An exposed leucine, set between an aspartate and a lysine, marks the site on this target, a YbaK/aminoacyl-tRNA synthetase-associated domain-containing protein from a Candidatus Woesearchaeota archaeon. The binder is a helical miniprotein of 63 residues.

Target sequence: MTVHDDIIAVLDREGVDYTLLEHDHVHTSNDAAKVRGTKLEEAAKALVLEAKNDGERFVFMCVVNGHRRVDLKKVKLLIGTKNASLAHPDTVFERTGCKVGTVPPFPALLGLKGYADEAILEQEHVVFSAASHYKSVRMRSEDWLRVSGCTLAAIGKN

Starting binder: MSEKEEKAQEILMDIILKLSEPEISPKEFAKHLRRLKELIKDDENMEYIKKKIDAILKQVKKQ

The two are predicted to dock like this:
Amino acid sequence: MTVHDDIIAVLDREGVDYTLLEHDHVHTSNDAAKVRGTKLEEAAKALVLEAKNDGERFVFMCVVNGHRRVDLKKVKLLIGTKNASLAHPDTVFERTGCKVGTVPPFPALLGLKGYADEAILEQEHVVFSAASHYKSVRMRSEDWLRVSGCTLAAIGKN
Amino acid sequence: MSEKEEKAQEILMDIILKLSEPEISPKEFAKHLRRLKELIKDDENMEYIKKKIDAILKQVKKQ
């Protein structure tokens, strides 16, 4: 069973409305929006970060819109740590089965704590790669937030 | 972590966010990573992020 199949199974089990978009290979996030016929702002992009908190290593996901960036200062405040950074790529693969940059925005499915930037709900819909080079999902942002297991937080910036 | 290293981490994250999908060729992705590594090459306090970049480049080569 692939991560793609697991995502679809979650969406089907939860009974949410979604559109499966099939597309040709694209080269950038802007190109992906053009090929999919969607806006860059609707993209949901996931990064896996790491921090130490009270001597314990914490690996977690941050999700932002395609036109926004992760703000490490805000992340450090949220987590209560002096240091947060991109998780080592070996850690990302070990924890998710995905290479850096290919992790879909489903932290609960992947066994990670996940935070979604508050601005993501400014978009009625989100679009993301469903762990497939050629398939994306478009769905209501509130449904995605509910089924993905993310907690809303102020973690993004322009 | 220094303020300078934190900024480099954010640049690395920006590269991954912009280039994170199958939409980008491995060669183009590697080019951006090497450029960041070049910008910080002489900073001895950034060995941790240099090692992360090297590890990502290794993953890209396997594709």

Every structure and binding change here is a computed prediction, not an experimental observation.

## Mutant 1: E6Y+E10R

Per the model, E6Y+E10R probably impairs recognition of the target severely. In the starting binder, Glu6 and Glu10 both lie against target Leu72 and form salt bridges with target Lys76 and Lys157, respectively. The mutant cannot be placed reliably. Losing both acids beside these lysines is a plausible cause, and the starting design remains the running best.

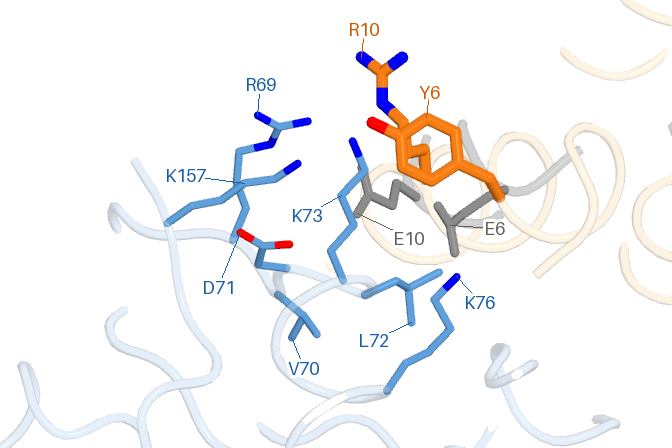
E6Y+E10R on the earlier pose, with old side chains gray, new ones orange and target residues, including Leu72, Lys76 and Lys157, blue. Throughout, dashed lines are the polar contacts of just the one model drawn; the text follows the consensus of the predictions, so the two can differ.

## Mutant 2: L17V+K18R

For L17V+K18R, the computed binding call is weakened relative to the running best. Binder Leu17 rests on target Lys45, Leu47 and Val64; the shorter valine no longer reaches Val64. Binder Arg18 only grazes target Gly66. Reduced nonpolar packing may explain the drop, though the replacements are not tested separately. Neither is kept.

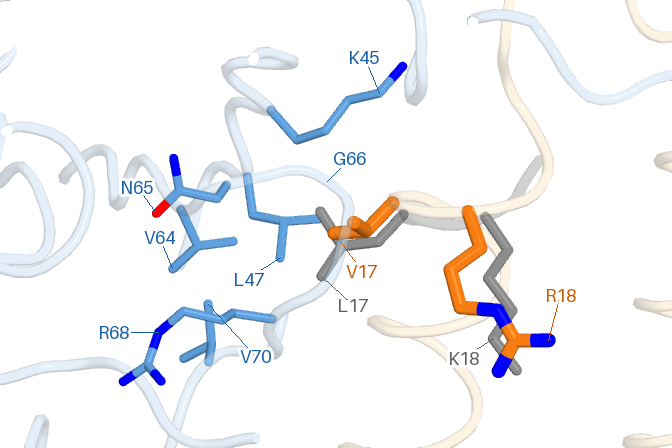
L17V+K18R beside target Lys45, Leu47, Val64 and Gly66.

## Mutant 3: Q9L+K52G

When you put Q9L+K52G into the binder, predicted affinity falls sharply. Binder Gln9 sits against target Ser85, while binder Lys52 pairs with target Glu50 and hydrogen-bonds to Ser85 and the Leu86 backbone. No dependable pose emerges for the mutant. Glycine cannot supply those bonds and may also loosen the third helix, but Leu9 could share the blame. Both are dropped.

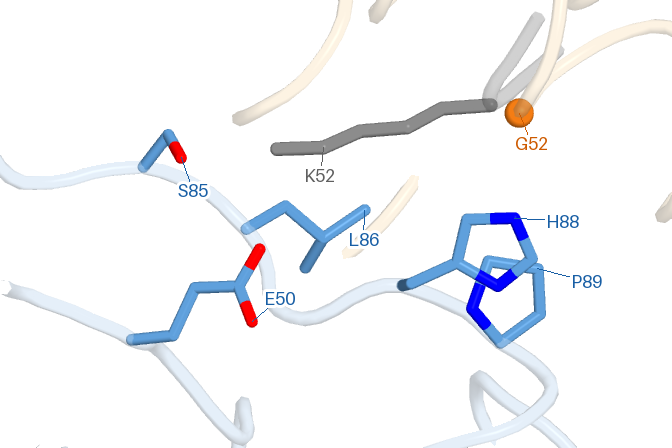
K52G on the earlier pose, near target Glu50, Ser85 and Leu86.

## Mutant 4: M1Q

Per the model, M1Q probably enhances recognition of the target. Binder Met1 offers a backbone hydrogen bond to target Asn83. Gln1 keeps it, settles against that residue and adds hydrogen bonds to target Lys76 and the Ala84 backbone. The amide appears to fasten the binder's N-terminus to this polar edge, and the mutant becomes the running best.

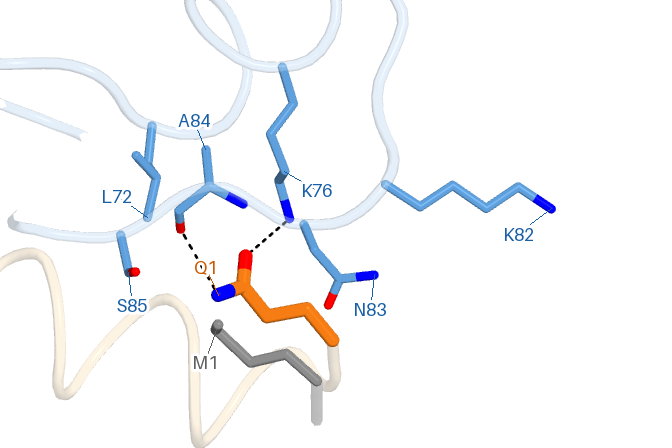
M1Q beside target Lys76, Asn83 and Ala84.

## Mutant 5: E6D+L19Y

For E6D+L19Y, the computed binding call is improved relative to the running best. Binder Asp6 retains the contact with target Leu72 and the salt bridge to Lys76, but gives up Lys73. Binder Leu19 only brushes the target, and Tyr19 has no stable partner. Elsewhere, binder Pro22 meets target His133, and binder Gln1 loses its bond to target Lys76. These contacts do not clearly explain the gain. Both replacements carry forward.

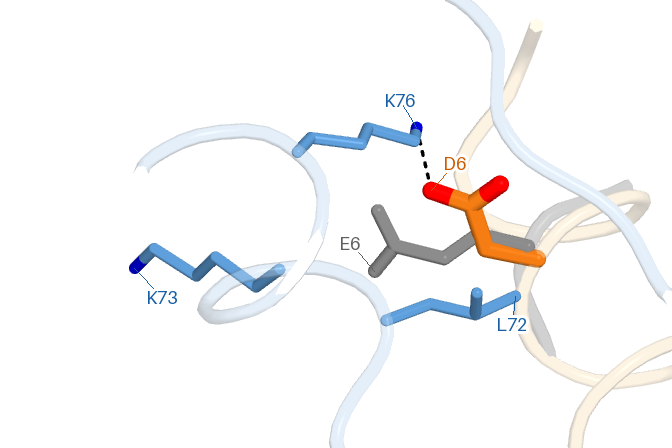
E6D beside target Leu72, Lys73 and Lys76.

## Mutant 6: Q9F+E10D

With Q9F+E10D in the binder, predicted affinity falls steeply. Binder Phe9 trades glutamine's hydrogen bond to the target Leu86 backbone for packing that takes in Leu49, Val70, Leu72 and Leu86. Binder Met13 loses those same leucines, suggesting that the ring displaces it. Binder Asp10 still pairs with target Lys157 but lets go of Leu72. Either change could be costly, and neither stays.

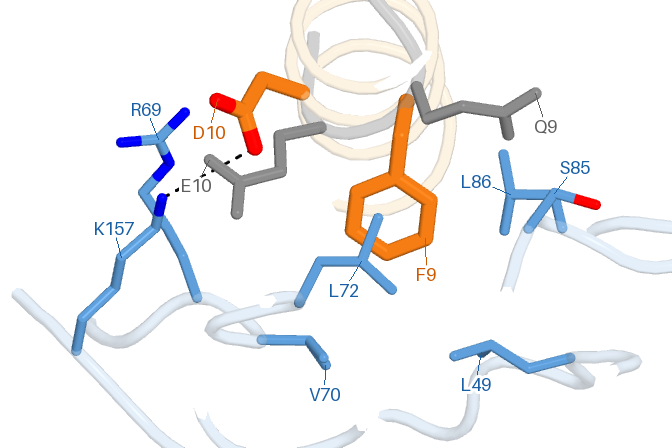
Q9F+E10D among target Leu49, Leu72, Leu86 and Lys157.

## Mutant 7: E10R+E23A

Per the model, E10R+E23A probably impairs recognition badly. Binder Glu10 holds target Leu72 and Lys157, whereas binder Glu23 merely skims the region around target His27. The mutant's placement is too uncertain to read. Both mutants containing Arg10 fare poorly, which points to charge reversal near target Lys157 without isolating it. The running best stands.

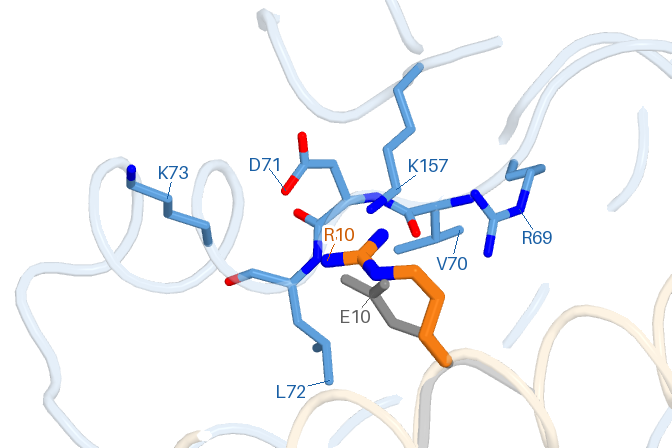
E10R on the earlier pose, near target Asp71, Leu72 and Lys157.

## Mutant 8: K18Y+I24N

For K18Y+I24N, the computed binding call is essentially unchanged. Binder Lys18 lightly touches target Ser29, as binder Ile24 does target Val26 and Thr28. Neither new side chain makes a lasting contact, consistent with peripheral positions that contribute little. The pair is not adopted.

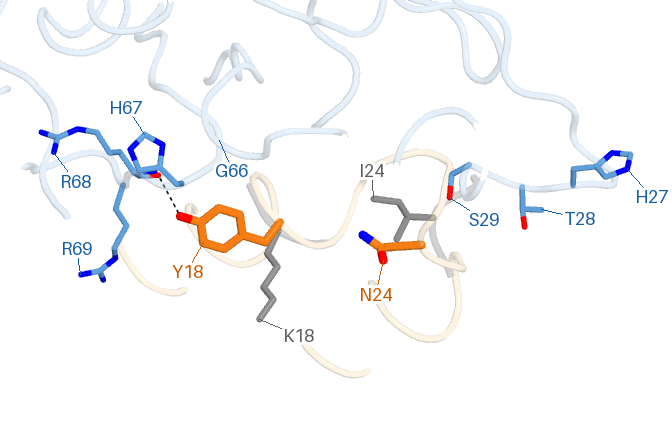
K18Y+I24N near target His27, Thr28 and Ser29.

## Mutant 9: D14Y+I56T

When you put D14Y+I56T into the binder, expected affinity drops a long way. Binder Asp14 forms a salt bridge with target Arg69, and binder Ile56 leans on target Pro89. The mutant has no trustworthy pose, so the lost charge pair and the smaller, more polar threonine both remain suspects. Both are discarded.

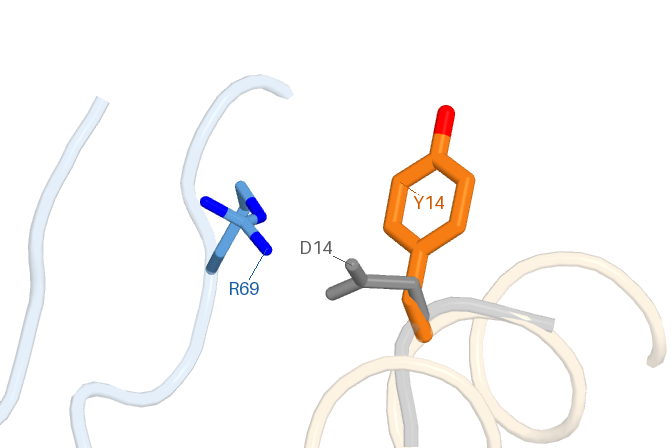
D14Y on the earlier pose, beside target Arg69.

## Mutant 10: S20A

Per the model, S20A probably leaves recognition of the target intact. Binder Ser20 and its alanine replacement both sit against target Gly101, so the hydroxyl seems dispensable. The running best keeps serine.

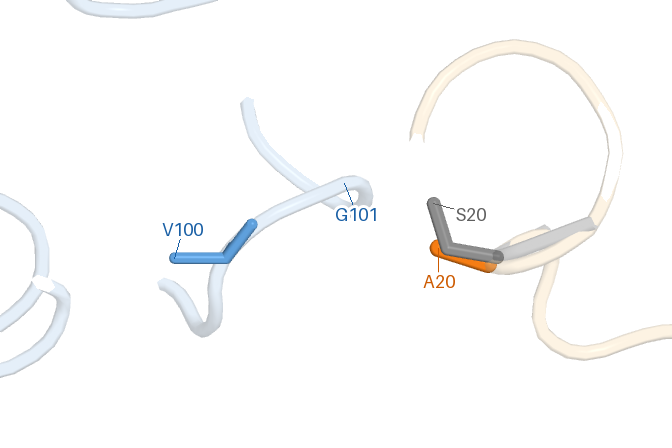
S20A beside target Val100 and Gly101.

## Mutant 11: D6W

For D6W, the computed binding call is greatly weakened. Binder Asp6 touches target Leu72 and pairs with Lys76. Tryptophan forfeits the salt bridge and spreads over target Leu49, Val70, Leu72 and Leu86, while binder Met13 loses target Leu49. As with binder Phe9, a ring seems to compete for a patch that is already occupied. Asp6 stays.

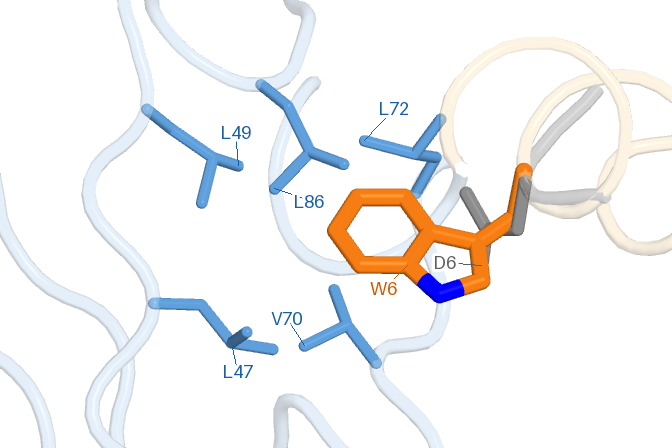
D6W with the old binder laid onto the new pose, near target Leu49, Val70, Leu72 and Leu86.

## Mutant 12: K52F+A55G

Putting K52F+A55G into the binder lowers predicted affinity sharply. Binder Lys52 hydrogen-bonds to target Ser85 and the Leu86 backbone; phenylalanine lies along target Leu86 through Pro89 but makes neither bond. Binder Gly55 retains little of alanine's contact with target Pro89. Lost polar bonds, thinner packing and a more flexible helix may all contribute. Neither replacement is kept.

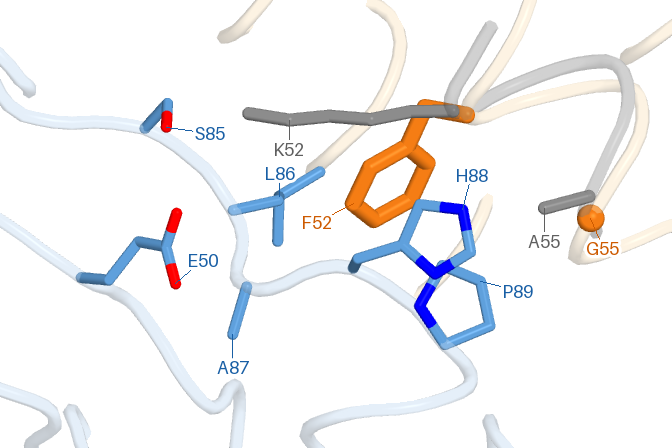
K52F+A55G beside target Ser85, Leu86, His88 and Pro89.

## Mutant 13: P22G+K51D

Per the model, P22G+K51D probably enhances recognition of the target. Binder Pro22 rests on target His133, whereas Gly22 hovers near target Val26 and Ala32. Binder Glu21 loses its salt bridge to target Lys45 but gains a backbone-to-backbone hydrogen bond with Ala32, and binder Tyr19 now meets target His27. Binder position 51 only grazes target His88 either way. Glycine may let the loop resettle, though a contribution from Asp51 cannot be excluded. Both enter the running best.

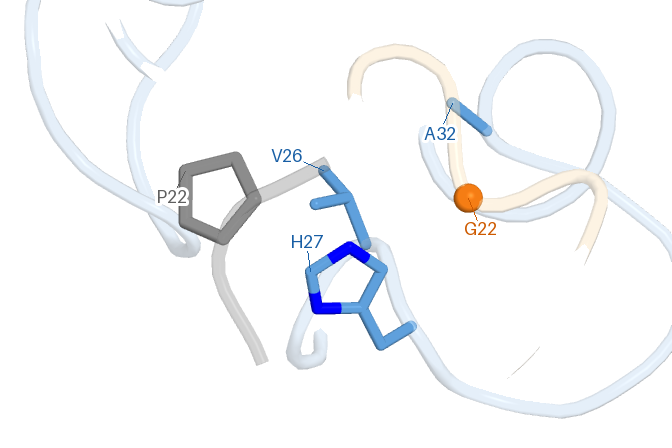
P22G with the old binder laid onto the new pose, near target Val26, His27 and Ala32.

## Mutant 14: E10Q+E23Q

For E10Q+E23Q, the computed binding call is about level with the running best. Binder Gln10 keeps the hydrogen bond to the target Leu72 backbone and adds one to Val70. It sheds both the salt bridge to target Lys157 and the repulsion from Asp71, changes that may cancel. Binder position 23 remains marginal, and the pair is not carried forward.

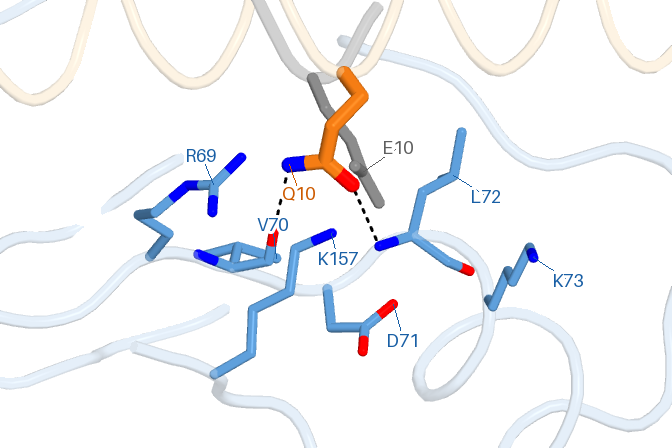
E10Q beside target Val70, Asp71, Leu72 and Lys157.

## Mutant 15: Q9Y+E21I

When you put Q9Y+E21I into the binder, predicted affinity falls heavily. Binder Gln9 bonds to the target Leu86 backbone, and binder Glu21 to target Ala32 and Arg36. In the mutant the binder moves, with Tyr9 meeting the target's own Met1 and Asp6, and Ile21 meeting target Arg146. Added bulk or lost polar anchors could unseat it. Both replacements are dropped.

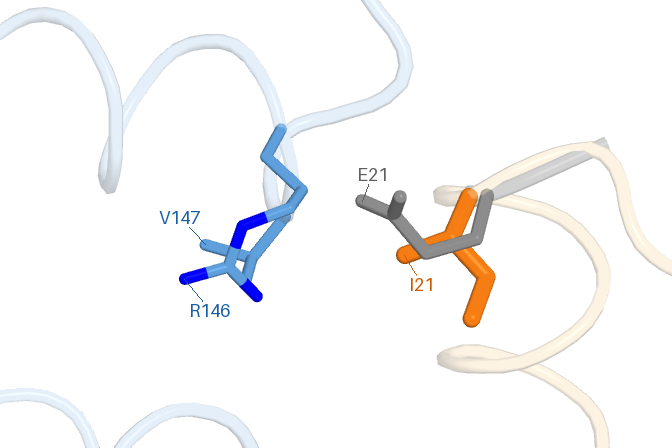
E21I with the old binder laid onto the new pose, near target Arg146 and Val147.

## Mutant 16: Q1M

Per the model, Q1M probably impairs recognition severely. Binder Gln1 touches target Asn83 and bonds to the Ala84 backbone; methionine instead lies on target Lys82. The binder shifts, and its Asp6 leaves target Leu72. This reversal agrees with mutant 4 in suggesting that the amide anchors the terminus, so Gln1 stays.

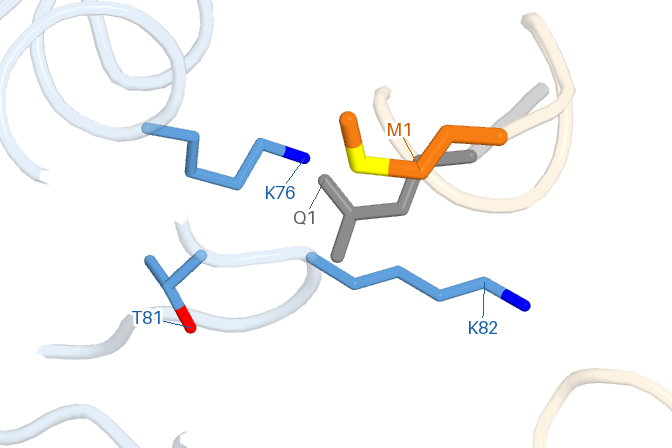
Q1M with the old binder laid onto the new pose, near target Lys76, Thr81 and Lys82.

## The resulting design

The overall best is mutant 13, carrying M1Q+E6D+L19Y+P22G+K51D. It is predicted to bind far better than the start, with a confidently modelled interface.

Final binder: QSEKEDKAQEILMDIILKYSEGEISPKEFAKHLRRLKELIKDDENMEYIKDKIDAILKQVKKQ

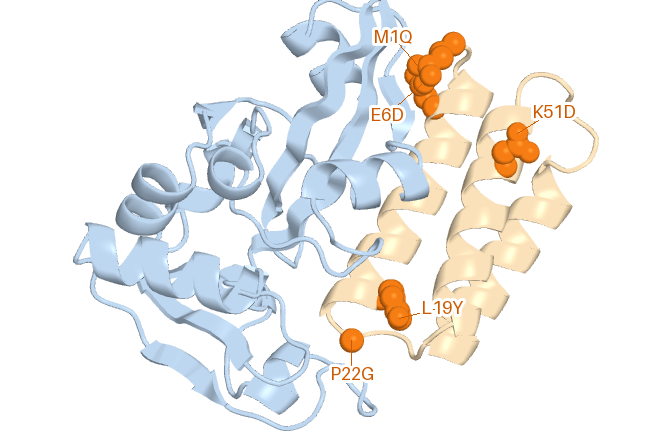
The final complex, with the target pale blue, the binder pale orange and side chains that differ from the start as orange spheres.

## What the predictions favor

The predictions favor a first helix that covers the target's nonpolar patch with nonaromatic side chains. Binder Met13 sits among target Leu47, Leu49, Val70, Leu72 and Leu86, supported by binder Leu12, Ile16 and Leu17. Of these, only position 17 is varied, so the others' roles rest on the modelled structure.

Around that core, the preferred binder is polar: glutamine at 1 and 9, and acids at 6, 14 and 21 facing target Lys76, Arg69 and Arg36. Binder position 10 accepts glutamate or glutamine, both long enough to reach the target Leu72 backbone. On the binder's third helix, Lys52 bonds to target Ser85 and Leu86, while binder Ala55 and Ile56 cover target Pro89. Binder Gly22 is favored in company with Asp51, and positions 18, 20, 23 and 24 tolerate at least some replacements.

The predictions argue against aromatic rings at binder positions 6 and 9, and against methionine at 1. On the evidence of paired replacements only, they also disfavor arginine at 10, a shorter side chain at 17, and removing the charged groups at 14, 21 or 52.